Interviewer: The target is a cyanobacterial nitrate reductase delta subunit, possibly just one domain of it: MNLFSRQKADPQKIQTIKTWIGETFHLPSDIPISISQLTCTEPGCPPIETVISIMKTSTETYKIHKAVEEIQYHDISQLKN

The starting binder is an antibody Fv: VH: EVKLEESGGGLVQPGGSMKLSCAASGFTFSDYYFDWVRQSPEKGLEWVAEIRSKASNYAIHYAESVKGRFTVSRDDSKSSVYLQMNSLRAEDTGIYYCSGANAPYWGQGTLVTVSA VL: QVVLTQSPGIMSASPGEKVTITCSASSSVLAMYWFQQKPGTSPKLWIYSTNKLASGVPARFRGSGSGTSYSLTISRMEAEDAATYYCQQYDDDSATFGGGTKLEIK

In silico complex, binder last:
């Protein structure tokens, strides 16, 4: 594996996750959603996590301890609970 | 400019059938869920059905009052949502709205009158 | 099915008055949505996710609540706020609306 290679999340997967979030939280289409893949630094955390930010006057943030490409519908639908 | 436009309403006798259409523009239709919501003086606003995006395998849900009689569908290539209404009853009378792009956009509604 | 009961059914308020409209759910829900409707027009999404204002909604509006008890508050009534307000919830497979609250200006 090339340590300097940068993996770019598939734009279609990003849109799929945004669509799942909008449906799960019943968010109006004009509310910005940001999806980022970051290194998790918490104890016991896998090294890669996805951070979802729902942007309005106050931003709500969710973390999923998976790479973007590994996220499934169930990971998103469970966020509302 | 986002636009939703319902059509296909009218007068129909009890037991009859009618198909409503909702044409959408101004946003990426395939990314969003759509609702049918009806309104009458007696009941106010009443959710009827929802059809979700392709990403959610076009999942469909119905209000109990219409299950088995109404069918919601969508055609992403035509940016359109449909509501097939069968076995119509007087209590189905109302203005039918299409709500889309995850709820902020509503059409002007189409009137359905079920009367003998 | 979750039943939403709005209170009051009709109310009047003078300009500048604080207005509170309530929505009671028959069982616990995760979030409440509010719609504004004026005569001859379609409903408009007003508040989503319990306490978030939809685009273009004046800052005098506030949503609050949890569980079975939710409210819409107008800090200072204005004439343009006269409308019917509906609460709505989504459960896993369905949605329901409240019966509406007609808010009139004195």
């Amino acid at each position: 594996m090339n340590l300097f290679s940068r993996q770019k999340a598939d734009p279609q997967k990003i849109q799929t996750i945004k669509t799942w979030i909008g449906e799960t939280f019943h968010l109006p289409s004009d509310i910005p959603i940001s999806i980022s893949q970051l290194t998790c630094t918490e104890p016991g955390c896998p090294p890669i996590e996805t951070v979802i930010s729902i942007m309005k006057t106050s931003t709500e943030t969710y973390k999923i301890h998976k790479a973007v490409e590994e996220i499934q519908y169930h990971d998103i639908s469970q966020l509302k609970n | 400019e986002v636009k939703l436009e319902e059509s296909g309403g009218g007068l129909v006798q009890p037991g009859g059938s009618m198909k409503l259409s909702c044409a959408a523009s101004g946003f990426t239709f395939s990314d969003y869920y759509f609702d049918w919501v009806r309104q009458s003086p007696e009941k106010g606003l009443e959710w009827v059905a929802e059809i979700r995006s392709k990403a959610s395998n076009y999942a469909i849900h119905y209000a109990e009052s219409v299950k088995g009689r109404f069918t919601v569908s969508r055609d992403d290539s035509k940016s359109s949502v449909y509501l097939q209404m069968n076995s119509l009853r007087a209590e189905d009378t109302g203005i039918y709205y299409c709500s889309g792009a995850n709820a902020p956009y509503w059409g002007q509604g189409t009137l359905v009158t079920v009367s003998a | 099915q979750v039943v939403l009961t709005q209170s009051p059914g009709i109310m009047s308020a003078s300009p500048g008055e604080k207005v509170t409209i309530t929505c009671s759910a028959s069982s616990s829900v995760l979030a409440m949505y509010w719609f504004q409707q004026k005569p001859g027009t379609s409903p408009k999404l007003w508040i989503y996710s319990t306490n978030k204002l939809a685009s273009g909604v004046p800052a005098r509006f506030r949503g609050s609540g949890s569980g079975t008890s939710y409210s819409l508050t107008i800090s200072r009534m204005e004439a343009e706020d006269a409308a019917t307000y509906y609460c709505q919830q989504y459960d896993d497979d369905s949605a329901t609306f409240g019966g509406g609250t007609k808010l009139e200006i004195k």

Where do they meet?

Designer: Around a target helix carrying Gln15, Thr19, Trp20 and Glu23, and the loop after it, from His26 to Ile31. Binder residues take H: for heavy chain or L: for light, numbered sequentially along each; target residues have no prefix. Every structure and binding effect here is computed rather than measured.

Interviewer: What does H:D31Y do?

Designer: It is predicted to impair binding. In CDR-H1, H:Asp31 hydrogen-bonds to Gln15 and, through its backbone, to Thr19. The bulkier tyrosine may disturb those bonds, but no reliable pose emerges to show it. The starting design stays.

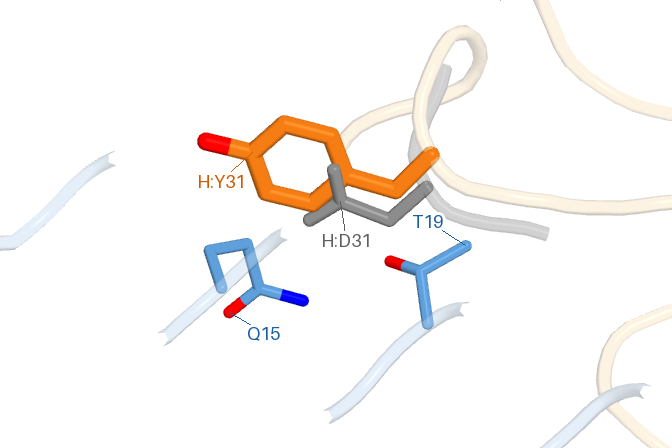
H:D31Y laid onto the earlier pose near Gln15 and Thr19, with the old side chain gray, the new one orange and target residues blue. The close-ups each come from a single predicted structure, whose polar contacts are dashed; some don't hold up in repeat predictions, and the text doesn't count them.

Interviewer: And H:S56M + H:P104S + L:L30D?

Designer: This design is predicted to bind better and becomes the best design so far. In CDR-H2, H:Met56 trades serine's hydrogen bond to Glu23 for packing against Trp20, Glu23 and Tyr73, whose aromatic rings suit a flexible nonpolar chain. H:Ser104 keeps proline's contact with Pro28 and adds hydrogen bonds to Ser29, while H:Ala101 loses its own. L:Asp30 takes over the Lys80 salt bridge from L:Asp92. Nearby, H:Arg52 gains bonds to Glu23, and H:Tyr33 to His26. No single mutation can take the credit.

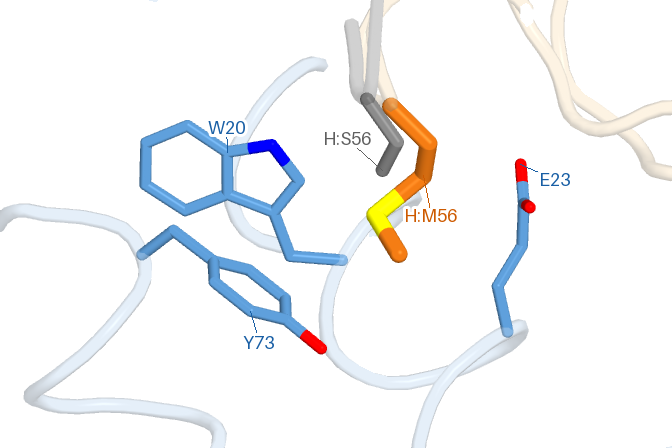
H:S56M with Trp20, Glu23 and Tyr73.

Interviewer: What about H:R52I + L:L53F?

Designer: The pair is predicted to bind far worse, with no dependable pose, and is dropped. H:Arg52 forms a salt bridge with Glu23 and hydrogen-bonds to its backbone; isoleucine can do neither. L:Leu53 has no stable target contact, so I suspect the arginine's loss, though it isn't isolated.

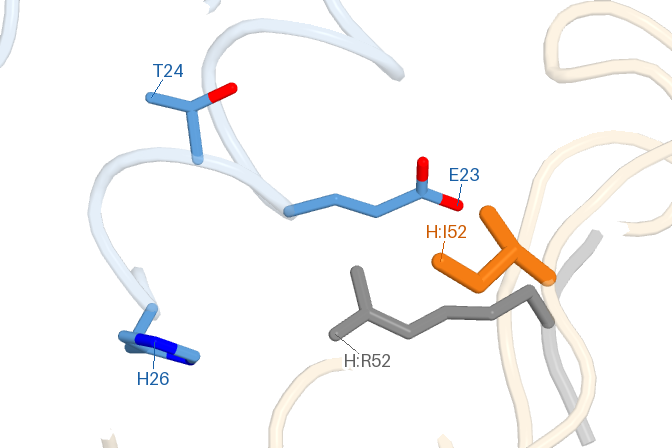
H:R52I with Glu23, Thr24 and His26.

Interviewer: How does H:A55G + H:S104N + L:L53I fare?

Designer: It is predicted to impair binding greatly and is set aside. H:Ala55 rests on Thr19, with its backbone bonded to Trp20; glycine removes the methyl group and may loosen the loop. Asparagine may be too long to repeat H:Ser104's bonds to Ser29. The pose is uncertain, so these remain guesses.

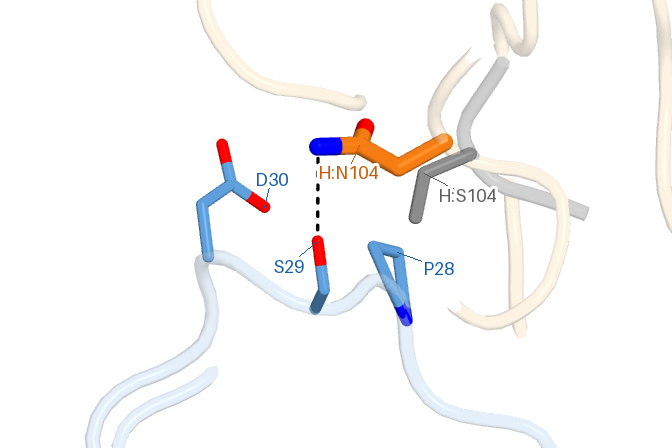
H:S104N with Pro28, Ser29 and Asp30.

Interviewer: Take H:N102D + L:Y33W + L:Y90Q.

Designer: That design is predicted to bind far worse, lacks a trustworthy pose and isn't kept. H:Asn102 hydrogen-bonds to the backbone of Gly22 and Leu27, and aspartate cannot donate such bonds. Tryptophan lacks the hydroxyl that L:Tyr33 offers the Phe25 backbone, and glutamine removes L:Tyr90's ring from His26. Any of these could matter.

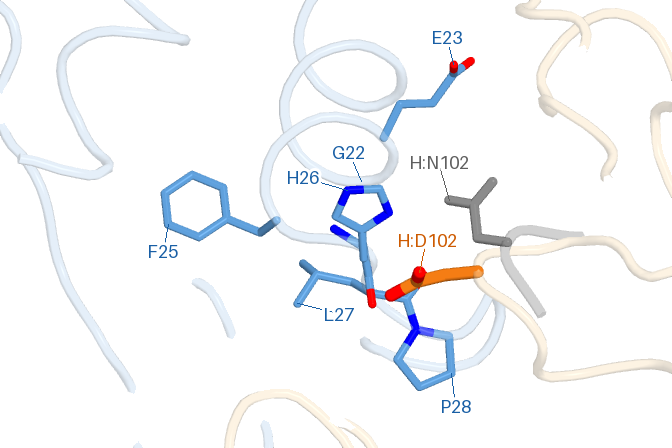
H:N102D laid onto the earlier pose, by Gly22, Glu23, His26 and Leu27.

Interviewer: What happens with H:M56K + L:Y33L?

Designer: They are predicted to impair binding, and are discarded. The pose changes: H:Lys56 leaves the Trp20 and Tyr73 patch, bonding to the backbone of Gln78 and Leu79 and touching Asn81. L:Leu33 still meets His26 but cannot bond to Phe25. Losing both holds may let the binder shift.

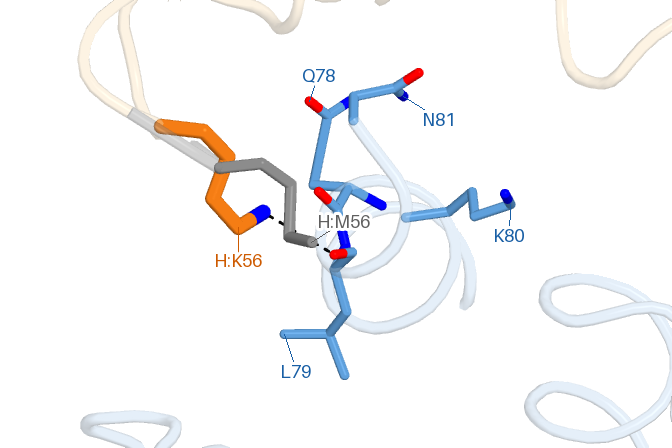
H:M56K with Gln78, Leu79, Lys80 and Asn81, the old binder laid onto the new pose.

Interviewer: And H:A101K alone?

Designer: It is predicted to bind far worse, so alanine stays. H:Ala101, in CDR-H3, only grazes Ser29. No convincing pose is found with lysine; a long, charged chain probably has no room there.

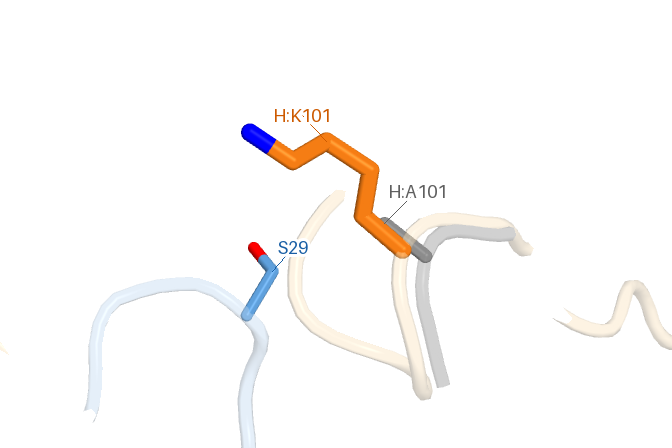
H:A101K with Ser29.

Interviewer: What of H:D31K + H:Y33K + H:S104Q?

Designer: The combination is predicted to impair binding severely and is left behind. It reverses the charge facing Gln15, removes the H:Tyr33 ring lying against Glu23 and His26, and lengthens the side chain bonding to Ser29. Without a reliable pose, I can't apportion the damage.

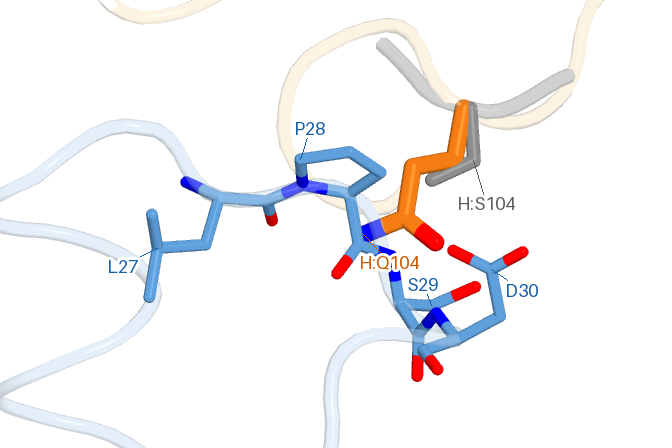
H:S104Q laid onto the earlier pose, with Leu27, Pro28, Ser29 and Asp30.

Interviewer: How about H:D31Y + H:A101G?

Designer: Together they are predicted to improve binding, giving a new best design so far. H:Tyr31 packs against Gln15 without aspartate's hydrogen bond. H:Gly101 brushes Leu27, Pro28 and Ser29, and H:Tyr105 gains a hydrogen bond to Ser29. Glycine may let the loop settle closer. H:D31Y alone was unfavorable, but the background has changed since, so neither mutation's share is clear.

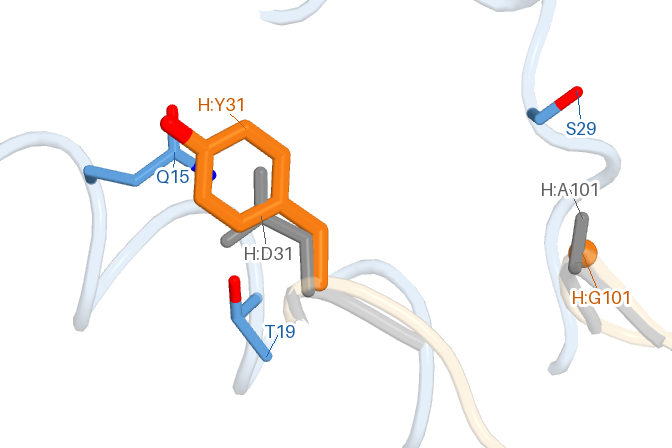
H:D31Y and H:A101G with Gln15, Thr19 and Ser29.

Interviewer: What does H:A103I do?

Designer: It is predicted to bind better, and this is now the best design so far. H:Ala103 makes no lasting contact, whereas isoleucine reaches Pro28, whose nonpolar ring suits a branched hydrocarbon. H:Asn102 also gains packing against Glu23, and L:Ser49 a hydrogen bond to Lys56. This mutation comes alone, so the gain is its own, plausibly from filling a gap.

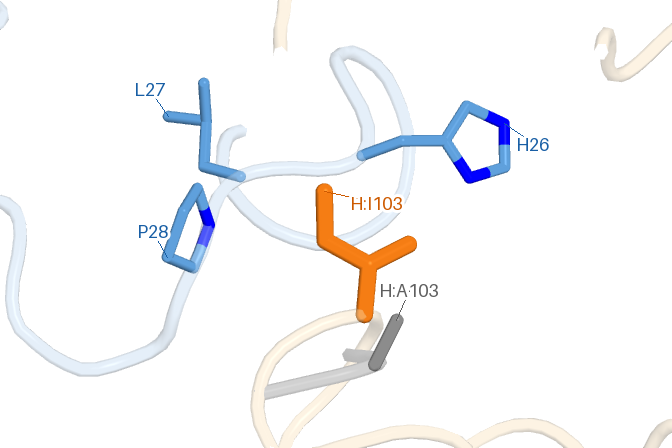
H:A103I with His26, Leu27 and Pro28.

Interviewer: And L:Y90F?

Designer: Predicted binding is about the same, and tyrosine is retained. Either ring in this CDR-L3 position lies against His26, suggesting the hydroxyl adds little. H:Asn102 loses its Glu23 packing at no evident cost.

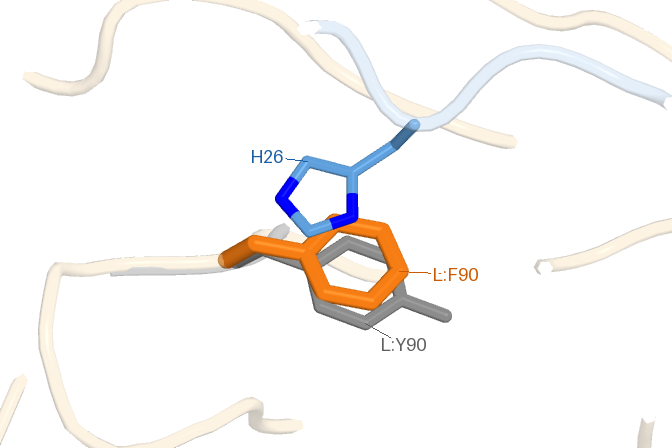
L:Y90F with His26.

Interviewer: What about H:M56I?

Designer: It leaves predicted binding essentially unchanged, so methionine stays. Isoleucine covers the same Trp20, Glu23 and Tyr73 surface, which seems to accept either nonpolar shape.

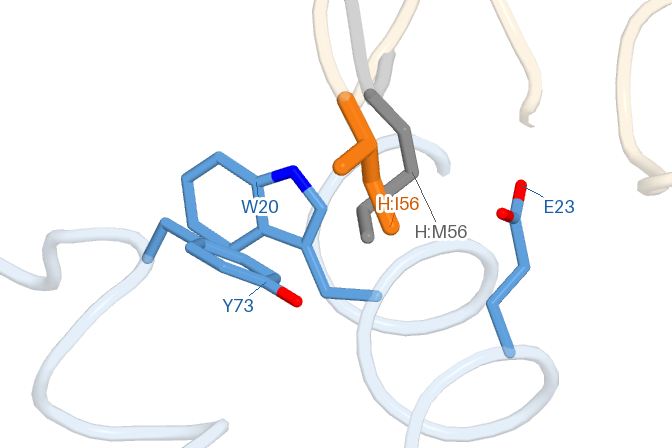
H:M56I with Trp20, Glu23 and Tyr73.

Interviewer: Consider H:Y31P + H:Y32R + L:Y33G.

Designer: This design is predicted to bind far worse and is not adopted. H:Pro31 touches Thr19 instead of Gln15, while H:Arg32 keeps tyrosine's contact with Ser29. L:Gly33 loses both the Phe25 backbone bond and the His26 packing, probably leaving a hollow. A new salt bridge from L:Lys52 to Glu60 doesn't make up the difference.

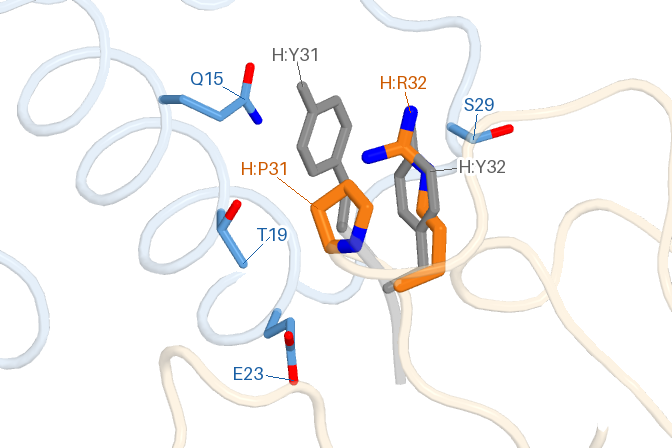
H:Y31P and H:Y32R with Gln15, Thr19, Glu23 and Ser29.

Interviewer: How does H:A55L + H:M56S + H:I103A turn out?

Designer: It is predicted to impair binding sharply, yields no credible pose and is dropped. Serine and alanine restore the small starting residues, presumably giving up packing on Trp20, Tyr73 and Pro28. Leucine may also crowd the helix where H:Ala55 meets Thr19.

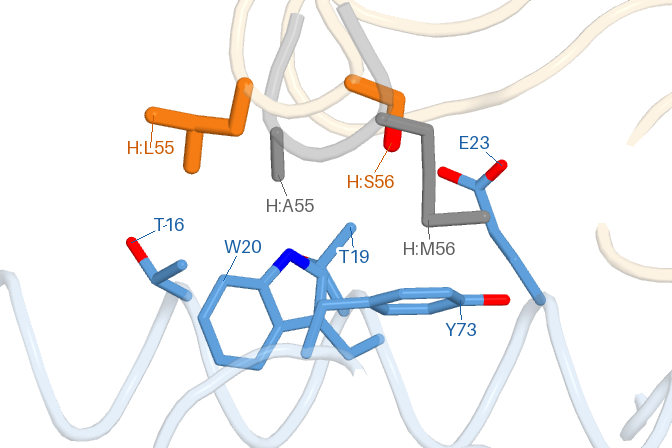
H:A55L and H:M56S laid onto the earlier pose, with Thr16, Thr19, Trp20, Glu23 and Tyr73.

Interviewer: And H:G101K + L:Y33M?

Designer: These are predicted to bind far worse, and neither is kept. The pose is unresolved, but lysine again occupies the seemingly tight spot by Ser29, and methionine lacks L:Tyr33's ring for His26 and hydroxyl for Phe25.

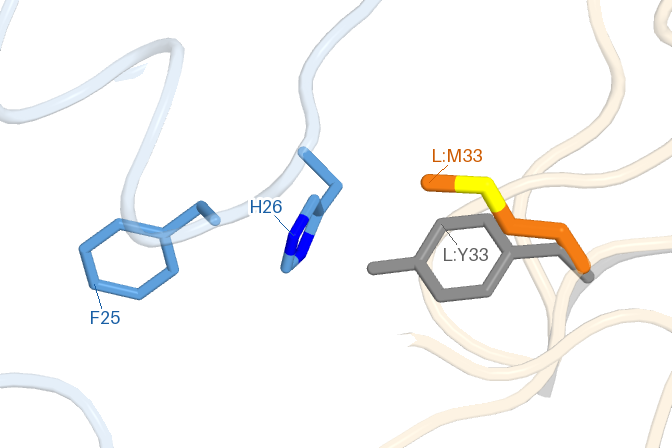
L:Y33M with Phe25 and His26.

Interviewer: What follows from H:Y31F + L:Y33R + L:S49G?

Designer: They are predicted to impair binding heavily and aren't carried forward. H:Phe31 still lies against Gln15, so the light chain looks the likelier cause. L:Arg33 hydrogen-bonds to His26 but gives up tyrosine's packing and Phe25 bond, and L:Gly49 cannot keep serine's bond to Lys56. H:Ile103 also loses Pro28, and L:Tyr48 loses Lys56.

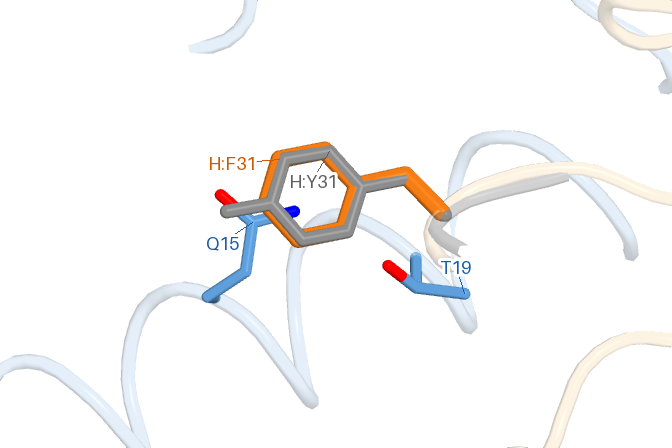
H:Y31F with Gln15 and Thr19.

Interviewer: What about H:G101L + L:S55Y + L:Y90L?

Designer: The design is predicted to bind far worse and is set aside. The local contacts explain little: H:Leu101 packs against Ser29, L:Tyr55 skims Asp30 as serine did, and L:Leu90 still meets His26. Farther off, H:Tyr33 loses its His26 packing, and H:Arg52 its packing and backbone bond with Glu23. Bulk at H:101 may push the heavy chain out of place.

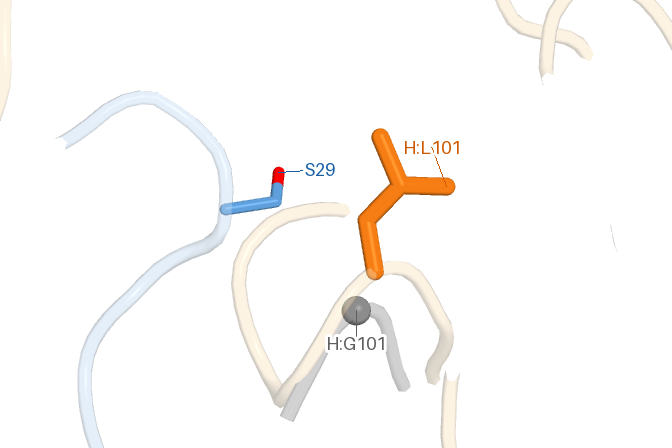
H:G101L with Ser29.

Interviewer: Which design is best overall?

Designer: The one carrying H:D31Y + H:S56M + H:A101G + H:A103I + H:P104S + L:L30D. It is predicted to bind far better than the start, with a confidently modelled interface, although L:Asp30's salt bridge to Lys80 no longer appears.

Its sequence is: VH: EVKLEESGGGLVQPGGSMKLSCAASGFTFSYYYFDWVRQSPEKGLEWVAEIRSKAMNYAIHYAESVKGRFTVSRDDSKSSVYLQMNSLRAEDTGIYYCSGGNISYWGQGTLVTVSA VL: QVVLTQSPGIMSASPGEKVTITCSASSSVDAMYWFQQKPGTSPKLWIYSTNKLASGVPARFRGSGSGTSYSLTISRMEAEDAATYYCQQYDDDSATFGGGTKLEIK

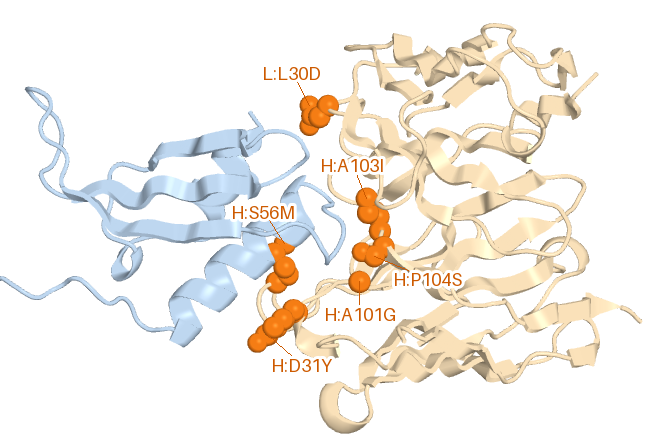
The final complex, target pale blue and binder pale orange, with side chains that differ from the start as orange spheres.

Interviewer: So what does this target want from a binder?

Designer: On the helix, the predictions favor H:Arg52 and H:Ser53 bonding to Glu23, a compact H:Ala55 against Thr19, and methionine or isoleucine at H:56 over Trp20 and Tyr73. Along the loop, they favor aromatic rings around His26: tyrosine at H:33 and L:33, and tyrosine or phenylalanine at L:90. CDR-H3 does best with glycine at 101, asparagine at 102 for the target's backbone, isoleucine at 103 against Pro28 and serine at 104 for Ser29.

They disfavor bulk at H:101 and any tested replacement of L:Tyr33, H:Arg52 or H:Asn102. Apart from lysine at H:101, those warnings rest on combined mutations, so each is an inference.